Substitutions in a nanobody against a plant cyclin

The target was a cyclin from Magnoliopsida, with this sequence: MEYLALDSDSDFLMESYSSLDLNGLGKGFSECPRVLSVLSSVLEGTVLKNAIALDVTKKQKRLTIFDGLRPPSLCIRQYLERIFEYSSCSPSCFILAYIYMDRFIHQQPEVPLTSLNVHRLLITSVMVAAKFIDDAFFDNAYYAKVGGVSTTEINRLELELLFTLDFRLQVSIVAFQTCCAHLEKEAGGYQIERPPVKLCKLRGVAARKKEDPNDHALVRINRCNAV

The starting nanobody, numbered sequentially along its chain, was: EVQLVESGGGLVQPGGSLRLSCAASGFTDFGATFIGWVRRAPGKGEELVARILPLKGATSYADSVKGRFTISADISKNTAYLQMNSLRVEDTAVYYCAKLYIKPNSLQLEIDYWGQGTLVTVSS

Co-folded model of the target and the binder:
Amino acid sequence: MEYLALDSDSDFLMESYSSLDLNGLGKGFSECPRVLSVLSSVLEGTVLKNAIALDVTKKQKRLTIFDGLRPPSLCIRQYLERIFEYSSCSPSCFILAYIYMDRFIHQQPEVPLTSLNVHRLLITSVMVAAKFIDDAFFDNAYYAKVGGVSTTEINRLELELLFTLDFRLQVSIVAFQTCCAHLEKEAGGYQIERPPVKLCKLRGVAARKKEDPNDHALVRINRCNAV
Amino acid sequence: EVQLVESGGGLVQPGGSLRLSCAASGFTDFGATFIGWVRRAPGKGEELVARILPLKGATSYADSVKGRFTISADISKNTAYLQMNSLRVEDTAVYYCAKLYIKPNSLQLEIDYWGQGTLVTVSS
Repeated sequence: MEYLALDSDSDFLMESYSSLDLNGLGKGFSECPRVLSVLSSVLEGTVLKNAIALDVTKKQKRLTIFDGLRPPSLCIRQYLERIFEYSSCSPSCFILAYIYMDRFIHQQPEVPLTSLNVHRLLITSVMVAAKFIDDAFFDNAYYAKVGGVSTTEINRLELELLFTLDFRLQVSIVAFQTCCAHLEKEAGGYQIERPPVKLCKLRGVAARKKEDPNDHALVRINRCNAV
Repeated sequence: EVQLVESGGGLVQPGGSLRLSCAASGFTDFGATFIGWVRRAPGKGEELVARILPLKGATSYADSVKGRFTISADISKNTAYLQMNSLRVEDTAVYYCAKLYIKPNSLQLEIDYWGQGTLVTVSS
């Protein structure tokens, strides 16, 4: 069991992050909820599918302010883990964020989810979800730091998301549960290859935090079989 | 200017308890800042034993102290605490309060500022 230390920077010990079973007892830092694994698998699959479709059709996609110039250095799974670790938002925020992203994409059918926009959509949607449902949340400057964007940039991203969603952030329990069931099914459908164990390791996963038991409910929803 | 002042160290027998305090000042937003406890044992390097994000109460611990140490914070007093129970001889170290910095594009925290430290000695 590797021990997290501040001077072991690149040694987040990536080999343990994709294995929630290895992390359930082992880290002194924080625990990775299964919802992150399910969500990362679904988003990775969607991005791949869209990249193939764009290449086959040679269709140019419409760019938005969510599009960066190049794919970020952190993969989708690492980015979700960073957001969870440093924002300490409720795991349900990730389900809401997915719902918001899904609604955003459907309002703009010429804007597919891609490796150039998924990260900014993620941090913006999680921030909006946390502000909506969490008891405590941070200002935009903090979420900008977590997301690796400027405060000016995340302010613009927030407005674009909110206006596209017409400020409709409420999600019924039925819609939430339906989304969870959908994500679990789609993760199973993307089992092309088991994700590598290395990479998306959370730093210093410790004994479970004194958070709500939301992780248990989300774990049942996100039965991502280590595809 | 950021200042971190530790207190509560001392001599204790194995199995005993101590509570360390870290009075922080000069923070723009204590609630939105990771605070950690780092220890340096004789002849050994630094070990981050615990950290907290005070606004959320989100904590993390090194495996070596998990279940025995508890970090907490009181935002109204800008103070972090480390409750150390079931102390062992191996816990003997200088304990430093640290302000942690979220490193860009990384899954790593870095130490931004250190306190002067407080000595904890566990011996018969």

All structures and binding effects described here were computed, and none were measured.

The first design combined Q108E and I111V in the binder's CDR3 loop. The backbone of Gln108 had hydrogen-bonded to target Tyr86, while Ile111 had no consistent partner. With both substitutions, the binder was predicted to rank above the starting design, and it became the baseline. In a shifted pose, binder Glu108, Val111 and Glu46 lay against target Arg220, Val219 and Ala206, respectively. This added contact may have helped, but neither substitution could be credited alone.

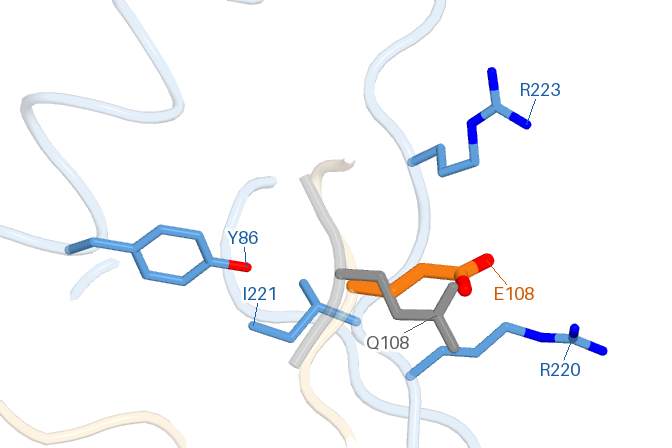
Q108E, with the old binder laid onto the new pose, showing the old side chain in gray, the new in orange, and target Tyr86, Arg220 and Ile221 in blue. Each close-up shows one of several predicted models, with close polar atoms joined by dashes; the text goes by what most predictions agree on, which may be fewer bonds.

The next design added A58W in CDR2 and V111L. Binder Ala58 had rested on target Phe29, and Val111 on target Val219. The pair likely disfavored complex formation strongly and was dropped. No reliable pose emerged. Tryptophan may have been too bulky for a site that held alanine, although Leu111 could also have contributed.

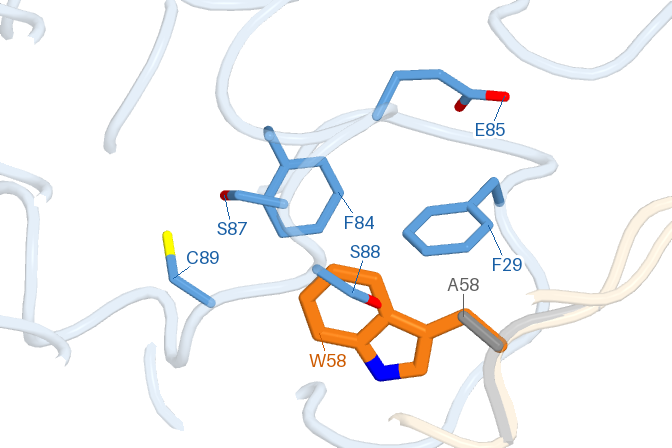
A58W, laid onto the earlier pose, with target Phe29, Glu85 and Ser88.

K56L replaced a CDR2 lysine that had formed a salt bridge with target Asp134, hydrogen-bonded to the backbones of Ser88 and Ala136, and leaned on Ser88 and Phe138. Set against the baseline, the variant was a far weaker binder in prediction and was discarded. It could not be placed with confidence. Leucine offers hydrocarbon surface but no charged amino group, so losing the polar bonds was the probable cause.

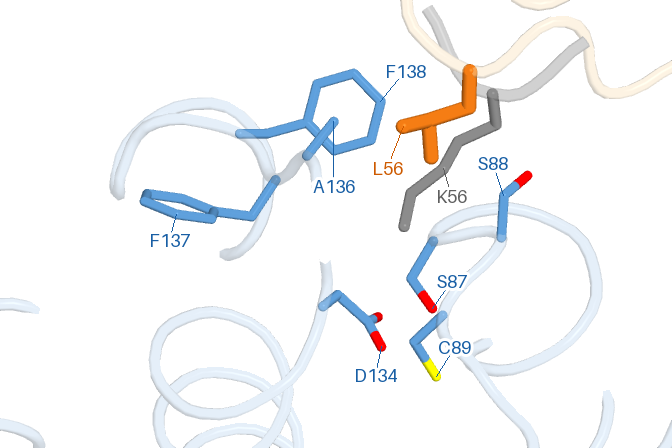
K56L with target Ser88, Asp134, Ala136 and Phe138.

I102L altered a CDR3 isoleucine that had sat against target Tyr86 and Tyr142. Its modelled binding was far inferior to that of the baseline, which stood. Leu102 touched target Arg82 and Tyr86 but no longer Tyr142. Moving the side chain's branch outward by one carbon may have spoiled the fit against the two rings, and contacts gained elsewhere, including binder Leu107 with target Leu74, apparently did not compensate.

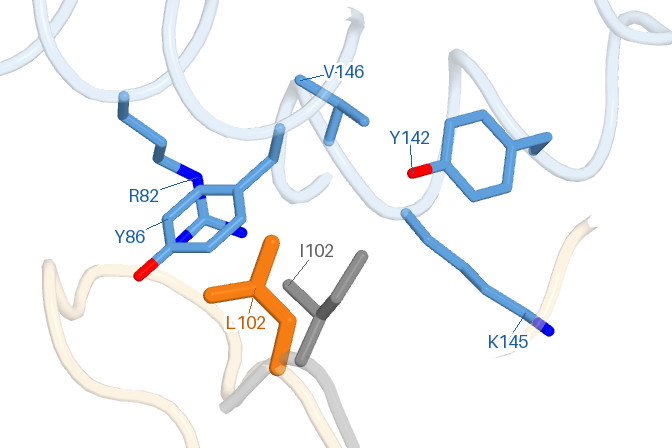
I102L with target Arg82, Tyr86 and Tyr142.

L55Y and V111Y came together. Leu55, in the binder's CDR2, had covered target Ala136 and Phe138, and Val111 had met target Val219. For predicted binding, the pair was highly detrimental and was not kept. The binder adopted a different pose, with Tyr55 against target Arg156 and Leu159 and hydrogen-bonded to Glu160 and the Arg156 backbone. Tyr111 found no lasting partner. One or both rings may have fitted the original site poorly, and new hydrogen bonds elsewhere were no sign of improvement.

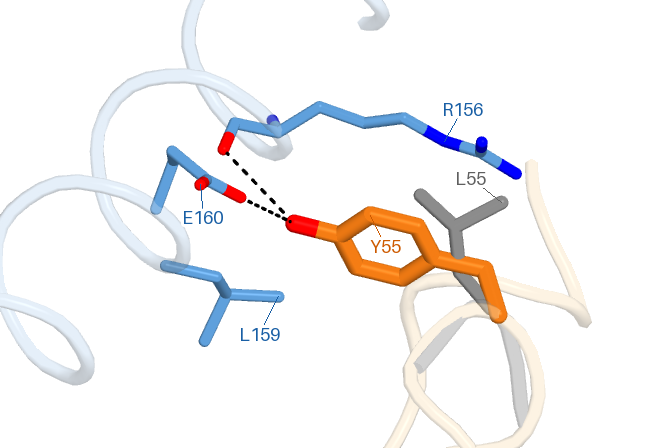
L55Y, with the old binder laid onto the new pose, beside target Arg156, Leu159 and Glu160.

P104I changed a CDR3 proline that had only grazed target Arg82. Carrying it, the binder was expected to attach much less firmly, so proline stayed. Ile104 met target Lys131, Phe132 and Leu162 in a different pose. Proline restricts the backbone, and here it may have shaped the loop so that its neighbors could bond to the target.

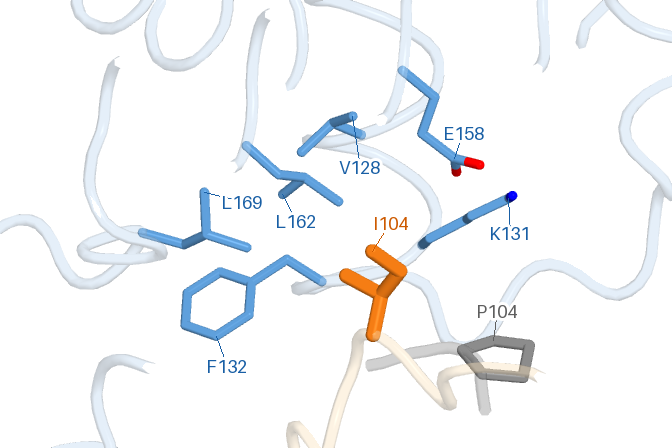
P104I, with the old binder laid onto the new pose, beside target Lys131, Phe132 and Leu162.

A58S was paired with D112E. Binder Ala58 had touched target Phe29, while Asp112 had made no regular contact. This design likely ranked alongside the baseline and did not replace it. Ser58 hydrogen-bonded to target Ser88, and the pose shifted away from target Ala206, Val219 and Arg220. Either the gain and losses balanced, or none of them mattered much.

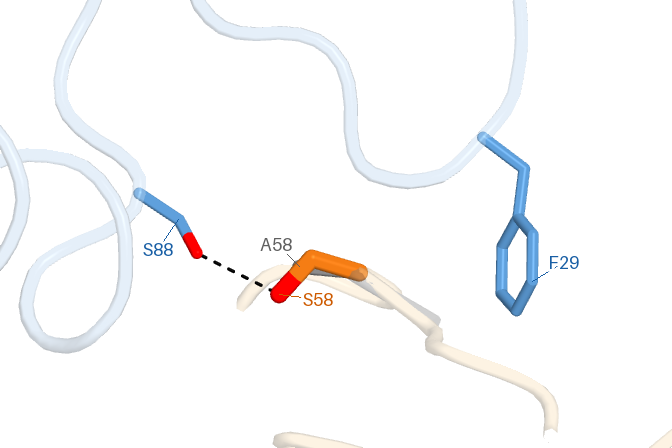
A58S with target Phe29 and Ser88.

L55I changed the shape of the binder leucine that had covered target Ala136 and Phe138. It likely disfavored complex formation and was set aside. Ile55 retained only Phe138, and the shifted pose gave up target Ala206, Val219 and Arg220, though binder Lys56 and Lys66 gained packing on target Ala136 and Phe29, respectively. Isoleucine branches closer to the backbone and probably covered this patch less well.

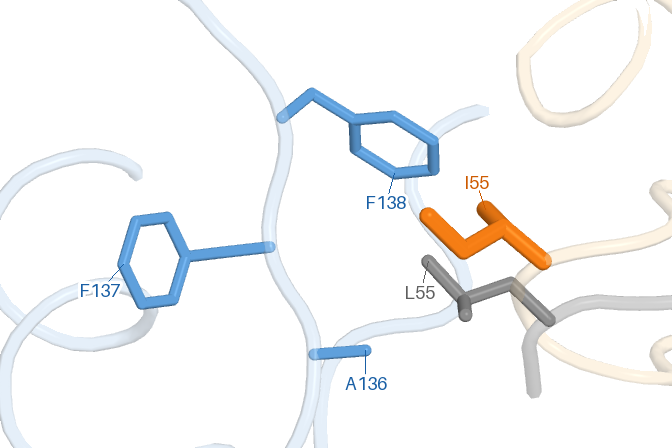
L55I with target Ala136, Phe137 and Phe138.

L109I and V111Y were made together in CDR3. Leu109 had lain against target Tyr86 and Ile221, and Val111 against target Val219. The variant was computed to be a weaker binder than the baseline and was dropped. Ile109 kept only Tyr86, Tyr111 merely brushed target Val205, and binder Leu107 lost its backbone hydrogen bond to target Tyr86. The loop may have seated less well, through either substitution.

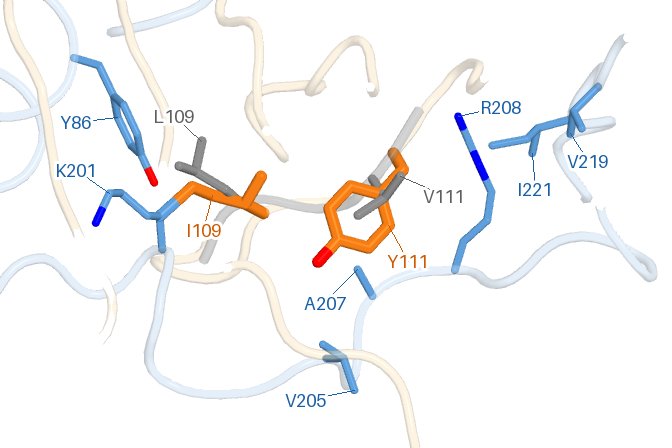
L109I and V111Y with target Tyr86, Val205, Val219 and Ile221.

Another design joined L55N with N105R. Binder Leu55 had contacted target Ala136 and Phe138, whereas Asn105 had only skimmed target Ser73, Leu74 and Arg82. Predicted binding was far inferior, leaving the baseline in place. The complex had no dependable pose. A polar amide on a nonpolar patch, or a new positive charge near target Arg82, could have been responsible.

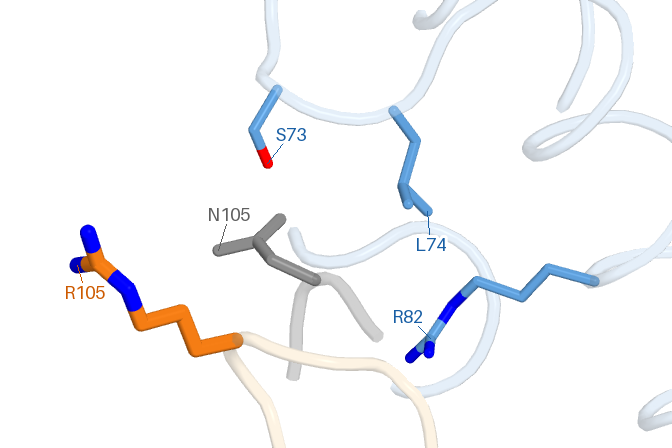
N105R, laid onto the earlier pose, with target Ser73, Leu74 and Arg82.

R51N replaced the CDR2 arginine that had formed a salt bridge with target Glu85. The substitution was predicted to be severely detrimental and was not adopted. No trustworthy pose was found. Asparagine is shorter and uncharged, so it presumably could not stand in for the ion pair.

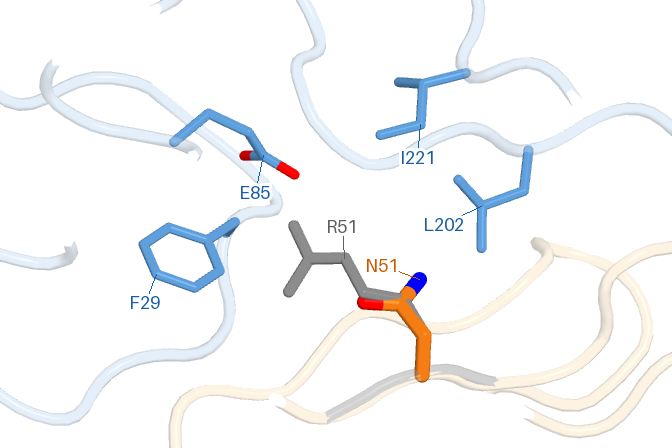
R51N, laid onto the earlier pose, with target Phe29 and Glu85.

R51A put a methyl side chain in place of the same partner of target Glu85. The binder was expected to attach far less firmly, and arginine was retained. Again the pose was uncertain. Similar results from a polar and a small nonpolar replacement suggested that the cost lay in losing arginine's charge and reach.

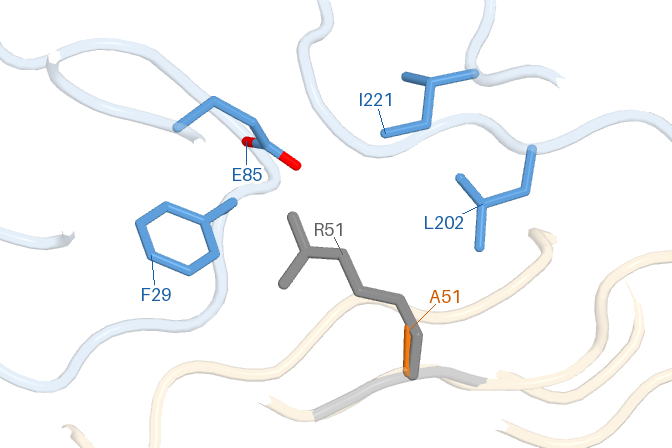
R51A, laid onto the earlier pose, with target Phe29 and Glu85.

L53F and T59N both fell in CDR2, where Leu53 had pressed on target Phe138 and Thr59 had lightly touched target Phe29. With them, the binder likely ranked far below the baseline, and neither was kept. There was no clear pose to interpret. Crowding between the new ring and target Phe138 was plausible, but an effect of Asn59 could not be excluded.

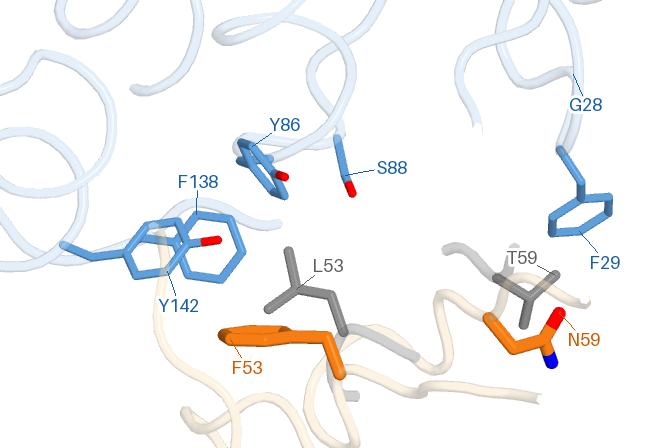
L53F and T59N with target Phe29, Phe138 and Tyr142.

L107I and L109V altered two CDR3 leucines. Leu107 had rested on target Gln78 and Arg82, with a backbone hydrogen bond to Tyr86, and Leu109 had touched target Tyr86 and Ile221. The pair likely disfavored complex formation and was discarded. In the shifted pose, Ile107 kept only the backbone bond and Val109 only the Tyr86 contact. Both replacements branch near the backbone and may have lacked leucine's reach.

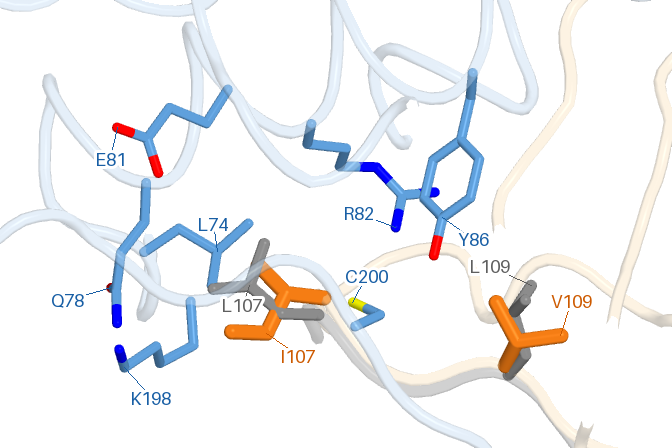
L107I and L109V with target Gln78, Arg82 and Tyr86.

F34Y in CDR1 came with Y113F in CDR3. Phe34 had lain against target Tyr86, and Tyr113 had no stable contact. The variant was a weaker predicted binder, so the baseline held. Tyr34 kept the ring contact and hydrogen-bonded to the backbone of target Glu85. However, the pose shifted, separating binder Ala32 from target Tyr142 and bringing binder Asp29 near the like charge of target Asp139. Those changes may have outweighed the new bond, though neither substitution was tried alone.

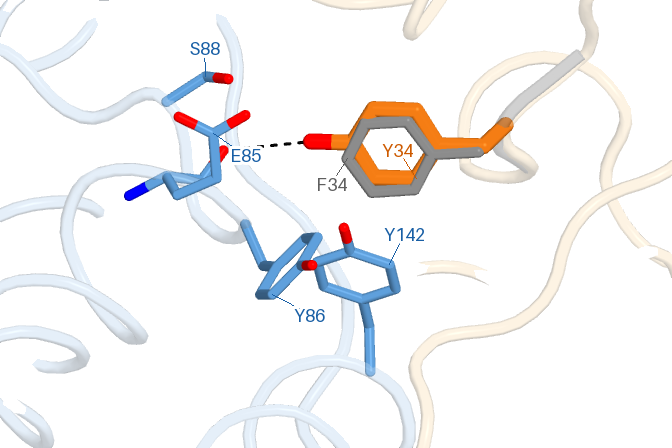
F34Y with target Glu85, Tyr86 and Tyr142.

I102M returned to the binder isoleucine that had contacted target Tyr86 and Tyr142. Its modelled binding was superior, and it became the baseline. Met102 kept both tyrosines and also reached target Lys145 and Val146. The pose shifted, adding contact between binder Leu107 and target Glu81 while releasing target Ala206, Val219 and Arg220. Methionine's long, flexible, unbranched chain probably followed this surface better than either isoleucine or leucine.

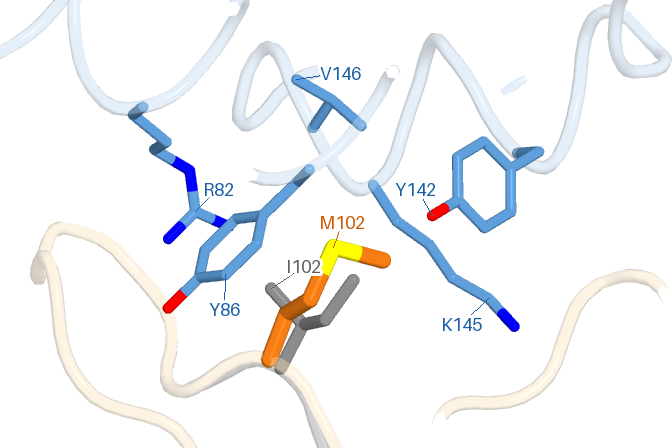
I102M with target Tyr86, Tyr142, Lys145 and Val146.

The best design overall carried I102M, Q108E and I111V, and was predicted to bind far better than the starting nanobody. Its sequence was: EVQLVESGGGLVQPGGSLRLSCAASGFTDFGATFIGWVRRAPGKGEELVARILPLKGATSYADSVKGRFTISADISKNTAYLQMNSLRVEDTAVYYCAKLYMKPNSLELEVDYWGQGTLVTVSS

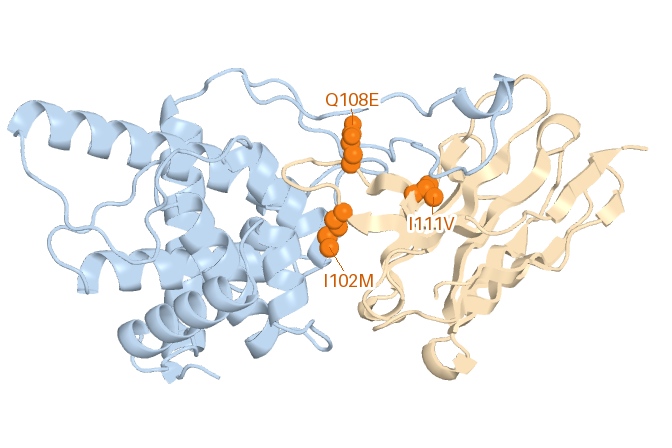
The final complex, with the target in pale blue, the binder in pale orange, and the I102M, Q108E and I111V side chains as orange spheres.

The predictions favored a binder that fitted nonpolar side chains around target Tyr86, Phe138 and Tyr142. Binder Phe34 and Leu109 met Tyr86, Leu53 and Leu55 met Phe138, and Ala32 touched both Phe138 and Tyr142. Methionine was the preferred residue tried at binder position 102, spanning both tyrosines and the helix surface beyond. Long, positively charged side chains were favored at binder positions 51 and 56, opposite target Glu85 and Asp134. The CDR3 backbone bonded to target Arg82 and Tyr86, probably helped by Pro104 and the packing of Leu107. Binder Glu108 and Val111 were favored as a pair, although their early contacts near the target's C-terminus did not persist.

The predictions argued against removing either positive charge or the loop proline, and against treating leucine and isoleucine as interchangeable. Larger aromatic side chains at binder positions 34, 53, 55, 58 and 111 also appeared only in poorer designs, though always alongside another substitution. Preserving the salt bridges and loop shape while extending well-fitted nonpolar contact gave the best predicted binding.